Q: An exposed leucine sits on a strand of this bacterial thioesterase, amid aromatic and charged side chains. What does a nanobody need to cover that site?

The target sequence is: MFNEIKNFQRTDFLTSIPFRITDHNYGDHVANNVFVEYLHEGRVQFLSSLGYTEQDVEGVSLILSELWVKYANQAFYPDTLKLEMSATNFRGTRFDLIYRGFDQAGDLLVLARTEMAAINGETGKPIRMPEAFAGRFKR

The starting nanobody is: QLQLVESGGGLVQAGGSMRLSCAASGTIEYFATGWHRQAPGKQRELVAKILDDWIFYYDSVKGRFTISRDNTKNTVYLQMNSLKVEDTAVYYCAASDLNAIGDIYWGQGTQVTVSS

Computed backbone of the complex, before any changes:
Amino acid sequence: MFNEIKNFQRTDFLTSIPFRITDHNYGDHVANNVFVEYLHEGRVQFLSSLGYTEQDVEGVSLILSELWVKYANQAFYPDTLKLEMSATNFRGTRFDLIYRGFDQAGDLLVLARTEMAAINGETGKPIRMPEAFAGRFKR
Amino acid sequence: QLQLVESGGGLVQAGGSMRLSCAASGTIEYFATGWHRQAPGKQRELVAKILDDWIFYYDSVKGRFTISRDNTKNTVYLQMNSLKVEDTAVYYCAASDLNAIGDIYWGQGTQVTVSS
Repeated sequence: MFNEIKNFQRTDFLTSIPFRITDHNYGDHVANNVFVEYLHEGRVQFLSSLGYTEQDVEGVSLILSELWVKYANQAFYPDTLKLEMSATNFRGTRFDLIYRGFDQAGDLLVLARTEMAAINGETGKPIRMPEAFAGRFKR
Repeated sequence: QLQLVESGGGLVQAGGSMRLSCAASGTIEYFATGWHRQAPGKQRELVAKILDDWIFYYDSVKGRFTISRDNTKNTVYLQMNSLKVEDTAVYYCAASDLNAIGDIYWGQGTQVTVSS
């Protein structure tokens, strides 16, 4: 998992998200859960850049079914999260988003993977990942 | 089609320095460009990328490597200091067009050999 995410060849989306002073925990650095919140922000931005929302990707909704995260270094206000994202491992009703987060100096802060599942937004039942979406990331 | 040509590799003693260059056949201004390496018997691994002022180091190199780019020369650089035997690998330049998701362009590679 760690090496597969770190060494993934492609970059599909980049965004910059400034940390806030309220992101600090008792230990005087950005709290670990804050990174997960910023992964979600990045995911919404990524889908938006393609004309989608989490509720509507070529007619299906996406939900998160698994999260894997590795914290590499601490971050501090007013650092900025430079977030790199890619979509890969498309399989039936699911695919992976991978996340590589860095500070403004380029040092690694976080690696993550979310397993995303396609569902019918009205019934909640699993549905096949649309080829019009998955096909954007085939190489 | 963008072509990438690496140069600057060779033999260097441990503790030494080396600068790799990657010349592109066209503008790289809107590309995420970077360096990968492949040691004998290992998978290719991502070392560093750069897009404008955005720099990414995927390995914990502790300030030994510095990536830079000159868009007017369409050239990407990797300055490698305090080299170790485990840095021995073929180094590849890569570029991905963020406007055309999924396309990656690769150079032919340049050998870096670090002797003890």

A: All structures here are modelled, and their effects on binding are computed rather than measured. Numbering is sequential along each chain, with no antibody scheme. At the start, the binder's CDR2 covers that leucine, target L14, and nearby F102, while CDR3 lies along target Q9 to D12 and reaches F137.

Q: What does L98Y do in CDR3?

A: Predicted affinity is much lower. Binder L98 rests against target T11, and with tyrosine the nanobody has no reliable placement. The larger ring probably does not fit there.

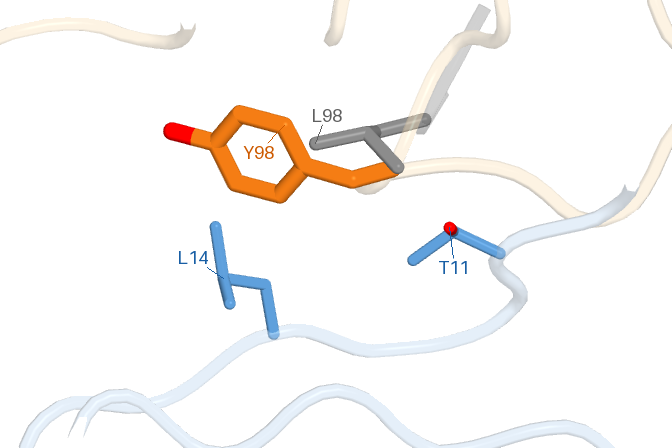
L98Y beside target T11 and L14, with the old side chain gray, the new one orange and target residues blue. Dashes in these pictures mark polar contacts in a single prediction; the discussion ignores those that don't recur across predictions.

Q: How about W54F/Y58D/S96R/I104T, across CDR2 and CDR3?

A: It is computed to be strongly unfavorable. Binder W54 covers target L14, T15, S16 and K82, and Y58 hydrogen-bonds to target E84. S96 grazes target T11, and I104 meets target Q9 and R10. No dependable complex remains. Aspartate may repel E84, but no change is isolated.

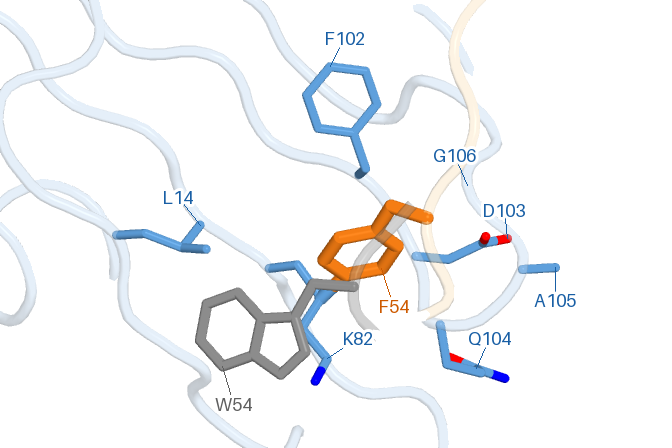
W54F with target L14, K82 and F102 to G106.

Q: And D103Q, in CDR3?

A: Predicted affinity is much higher, making this the current lead. The aspartate only brushes target R139, the glutamine brushes target R10 and R139, and binder H36 loses its hydrogen bond to target Q9. These contacts do not explain the gain.

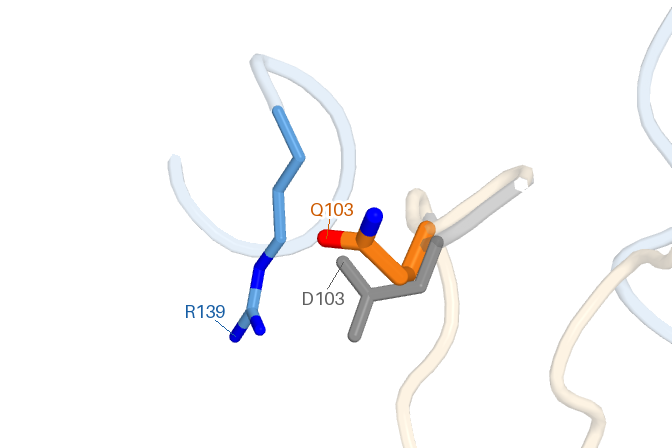
D103Q near target R139.

Q: What comes of adding L51I/I55L/S96H/L98I?

A: The set is predicted to be very harmful. In CDR2, L51 contacts target L14 and I55 skims target G106. S96 now hydrogen-bonds to the backbone of target T11, a residue that binder L98 also touches. The mutant cannot be placed with confidence, perhaps because histidine or the altered branching spoils a close fit.

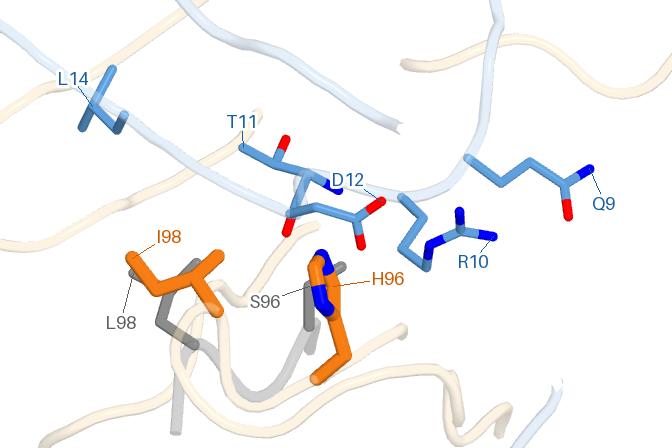
S96H and L98I with target Q9 to D12 and L14.

Q: How does F56Y/S96Q fare?

A: Its predicted affinity is far lower. Binder F56, in CDR2, lies against target L14, K82 and F102, while the small S96 reaches the target's backbone. An added hydroxyl or a longer amide could crowd these spots, but the model gives no clear arrangement to inspect.

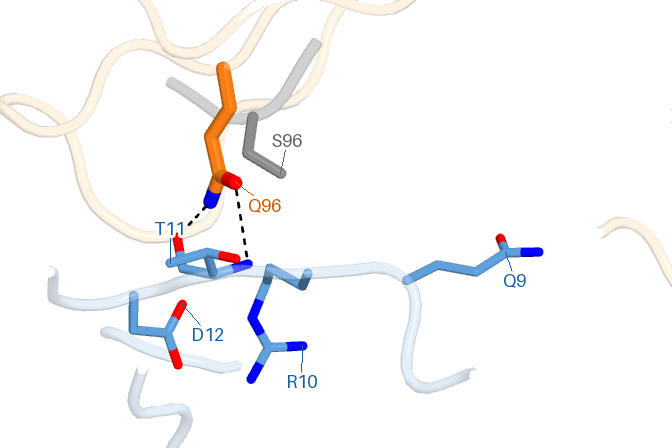
S96Q alongside target Q9 to D12.

Q: What about A32L/L51F, in CDR1 and CDR2?

A: The pair is predicted to be helpful and joins D103Q in the current lead. Position 32 still contacts target T11, and 51 still contacts target L14, so the larger hydrophobic groups may fill space better, though neither can be credited alone. Binder G102 gains a backbone hydrogen bond to target D12, and Q103 settles against target K138. Binder K49 loses a bond to the backbone of target Q9, and L98 leaves target T11.

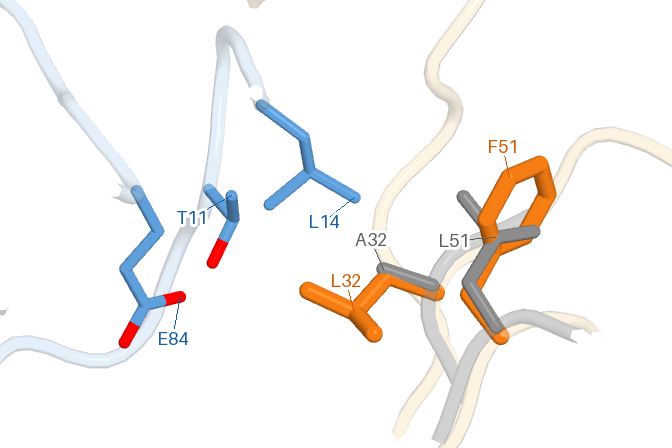
A32L and L51F with target T11, L14 and E84.

Q: What happens with F56H/Y58D/S96K/I101P?

A: This is computed to be highly unfavorable, with no trustworthy docking. Binder I101, in CDR3, nestles against target D12, L50 and F137, and proline could distort that loop. The mutant also alters the aromatic rings over target F102 and the serine at target T11, so the cause is unresolved.

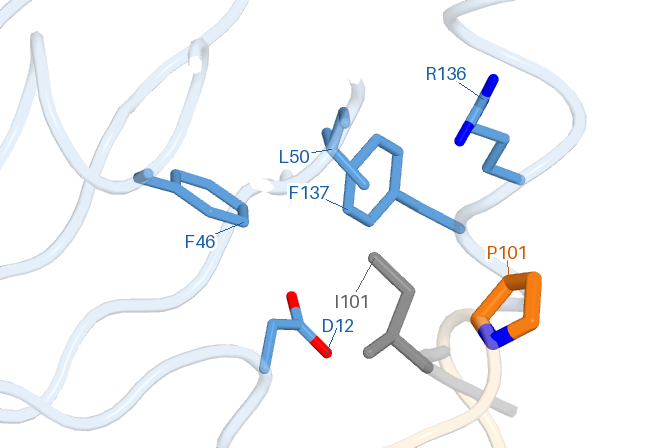
I101P laid onto the earlier design's pose, near target D12, F46, L50 and F137.

Q: Suppose Q103D restores the aspartate?

A: Predicted affinity is lower, so glutamine stays. Its contact with target K138 gives way to glancing contacts with target R10 and R139. Binder G102 and K62 lose their hydrogen bonds to target D12 and A105, and I104 leaves target R10. Glutamine may help seat the loop in this pose.

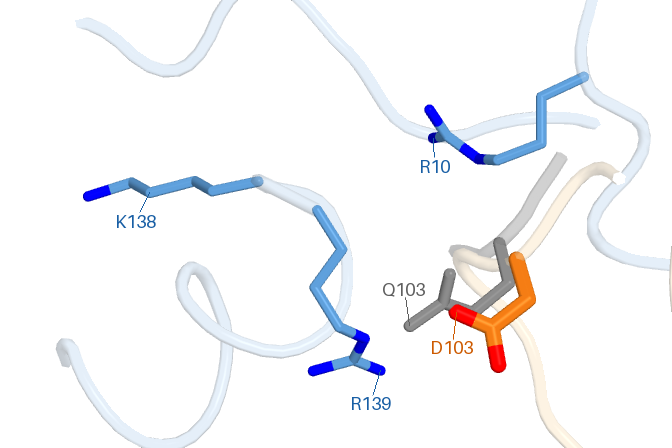
Q103D among target R10, K138 and R139.

Q: And F56V/S96R/L98I/I104L?

A: Together they are predicted to be very harmful. Binder F56 and L98 both touch target L14 in the current lead, while S96 and I104 line target Q9 to T11. No convincing complex emerges. Valine may leave a gap and arginine may be too long, but their effects cannot be separated.

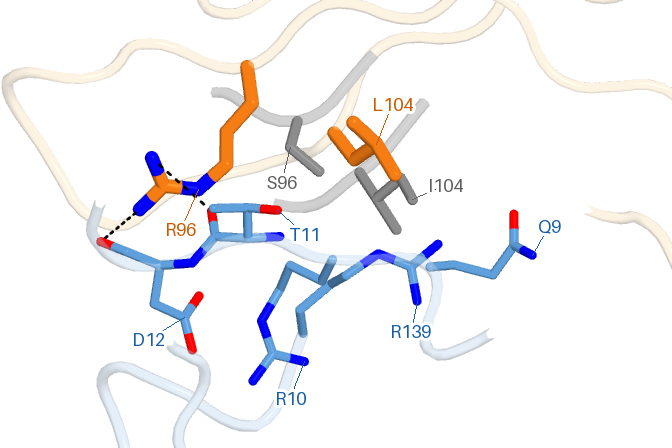
S96R and I104L with target Q9 to D12 and R139.

Q: What does T33V/Q103D do?

A: It is predicted to be harmless, with no gain, so the current lead stands. Position 33, in CDR1, has no lasting target contact as either residue. D103 only skirts target K138 and R139, and binder K62 loses its bond to target A105. Valine seems to offset the aspartate's cost, though the contacts do not show how.

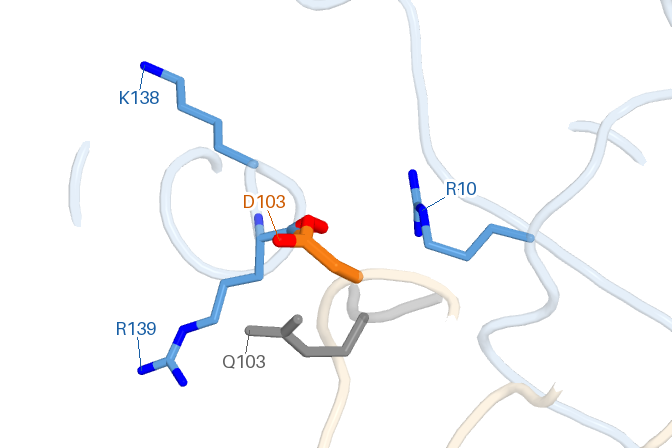
Q103D beside target R10, K138 and R139.

Q: How about W54T/Y58N?

A: Predicted affinity is much lower. Binder T54 keeps target L14 and hydrogen-bonds to target K82, but gives up T15 and S16. N58 loses the tyrosine's hold on target K6, E84, R100 and F102, and binder L46 and K49 let go of target N7 and T11. New contacts, including a salt bridge from binder D53 to target K82, apparently cannot compensate.

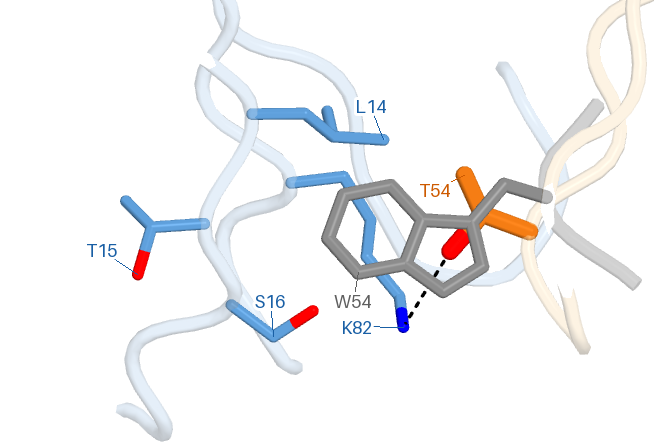
W54T with target L14, T15, S16 and K82.

Q: What is the result of K49F/Y58L/G102P/I104W?

A: The combination is computed to be strongly unfavorable, and its placement is uncertain. Phenylalanine cannot reproduce binder K49's salt bridge to target E84 or its hydrogen bond to target T11, and leucine lacks the Y58 hydroxyl that also bonds to E84. Proline could disrupt the backbone bond to target D12, and tryptophan could crowd target Q9 and R10. Any of these may contribute.

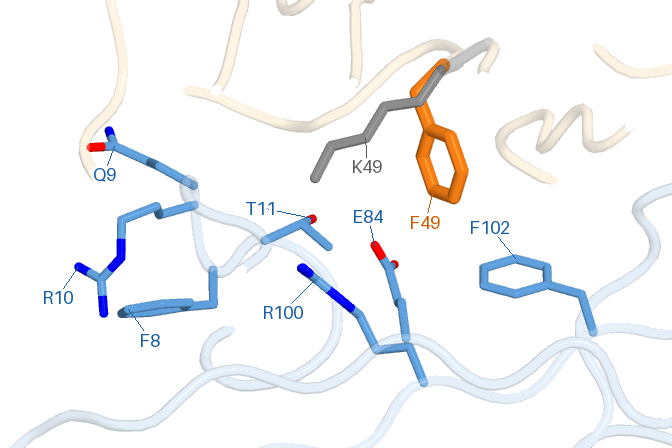
K49F laid onto the earlier design's pose, near target T11, E84, R100 and F102.

Q: And E29P/Q103D?

A: Predicted affinity is far lower, with no well-defined complex. Binder E29, in CDR1, makes no persistent target contact, while Q103 leans on target K138. Q103D alone costs less, which suggests that proline adds harm, possibly by reshaping CDR1.

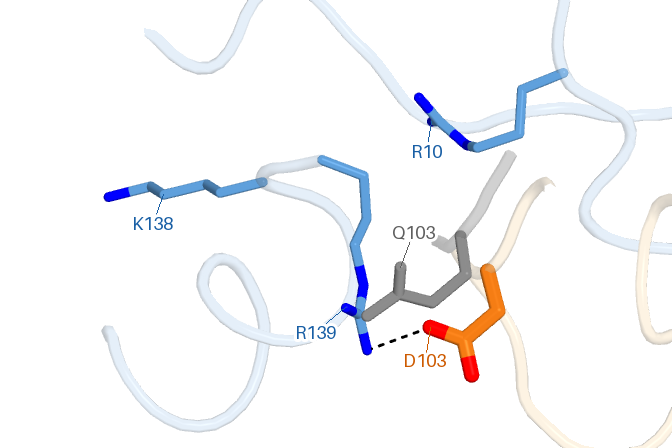
Q103D with target R10, K138 and R139.

Q: What does W54L do by itself?

A: It is predicted to be very harmful. Leucine still reaches target L14 and K82 but loses T15 and S16, and binder Q103 parts from target K138. Hydrophobicity alone seems insufficient: this strand surface probably needs the broad face of the indole.

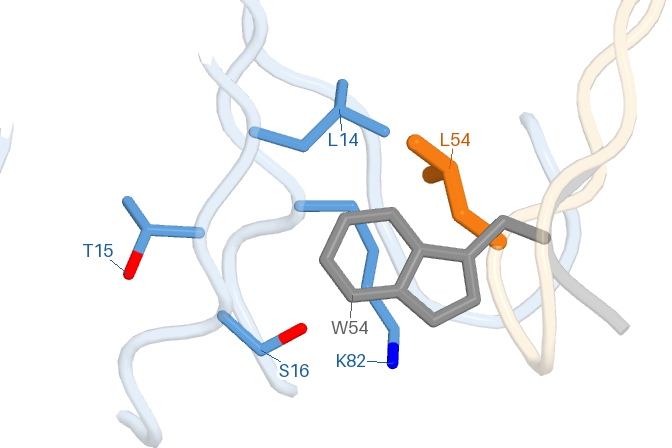
W54L against target L14, T15, S16 and K82.

Q: And L98S?

A: That is computed to be highly unfavorable. Binder L98 sits against target L14, and the serine mutant finds no secure position. Since tyrosine also does badly here, the spot appears to suit a medium-sized, nonpolar side chain.

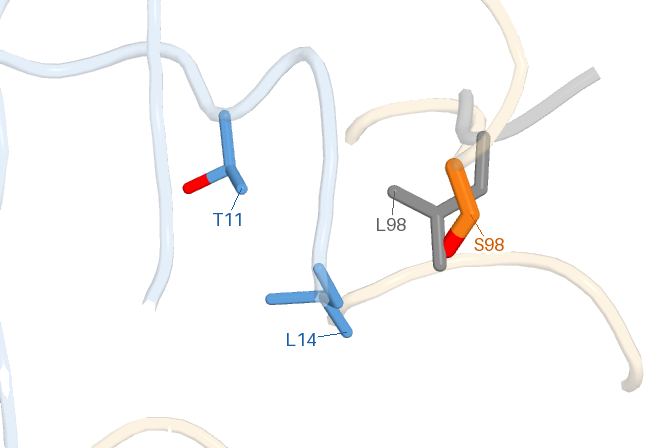
L98S laid onto the earlier design's pose, beside target T11 and L14.

Q: How does T33V/Y58L/I101A/Q103D fare?

A: Predicted affinity is higher, and all four changes enter the current lead. The pose shifts. Binder A101 keeps target D12 and F137 while trading L50 for F46, and binder D103 exchanges contact with target K138 for a salt bridge to R139. Neither V33 nor L58 holds the target steadily. Binder W54 now meets target F102 and Q104 and hydrogen-bonds to the backbone of target D103, while binder L46 and K49 lose their bonds to target N7 and T11.

Because T33V/Q103D alone makes little difference, the gain probably involves Y58L, I101A or both. Smaller side chains may allow the nanobody to settle differently.

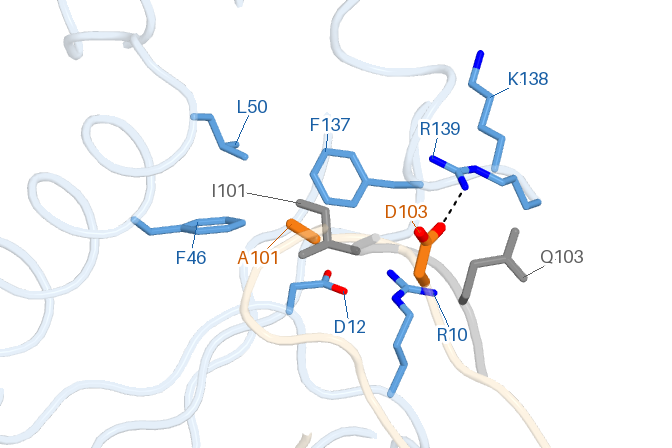
I101A and Q103D with target D12, F46, L50, F137, K138 and R139.

Q: What about A101D?

A: It is predicted to be very harmful, leaving no credible binding arrangement. The alanine sits against target D12, F46 and F137. A carboxylate there would probably face repulsion from D12 and shed water at a cost beside the aromatic rings.

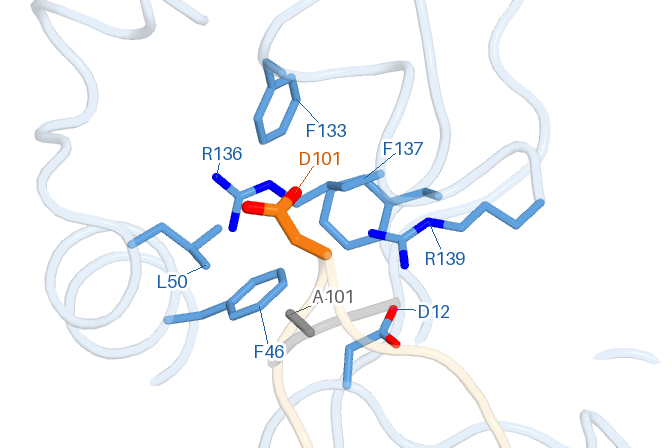
A101D laid onto the earlier design's pose, near target D12, F46 and F137.

Q: Which design comes out best overall?

A: The one carrying A32L/T33V/L51F/Y58L/I101A, with position 103 back at its starting aspartate. Its predicted affinity is much higher than the start's, and its interface is modelled with confidence.

Its sequence is: QLQLVESGGGLVQAGGSMRLSCAASGTIEYFLVGWHRQAPGKQRELVAKIFDDWIFYLDSVKGRFTISRDNTKNTVYLQMNSLKVEDTAVYYCAASDLNAAGDIYWGQGTQVTVSS

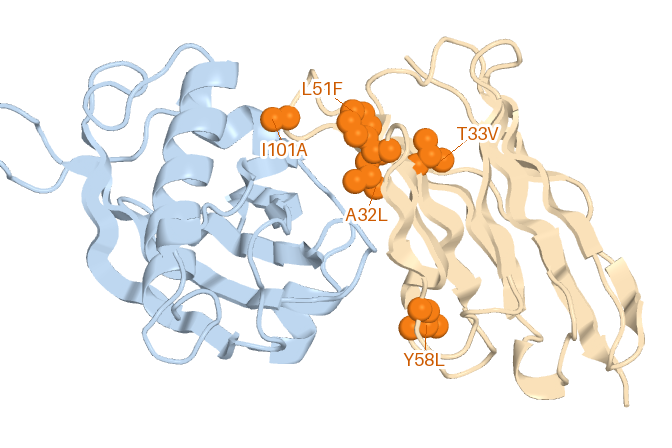
The whole final complex, with the target pale blue, the binder pale orange and side chains that differ from the start as orange spheres.

Q: So what does this target want from a binder?

A: The predictions favor hydrophobic cover over target T11, L14 and F102, supplied by binder L32, F51, W54, F56 and L98. Single changes support tryptophan at 54 and leucine at 98 most directly. Around that patch, the best model pairs binder K49, K62 and D103 with the opposite charges of target E84, D107 and R139, while the small S96 and G102 hydrogen-bond to target T11 and D12. Position 101 suits a nonpolar residue facing target F137.

Some preferences depend on the pose: glutamine at 103 and tyrosine at 58 serve the earlier one, while aspartate and leucine fit the shifted one. The predictions argue against an acid at 101, a smaller residue at 54, and a bulky or polar one at 98. Larger residues at 96 and prolines in the loops also look unfavorable, although that evidence comes only from combined changes.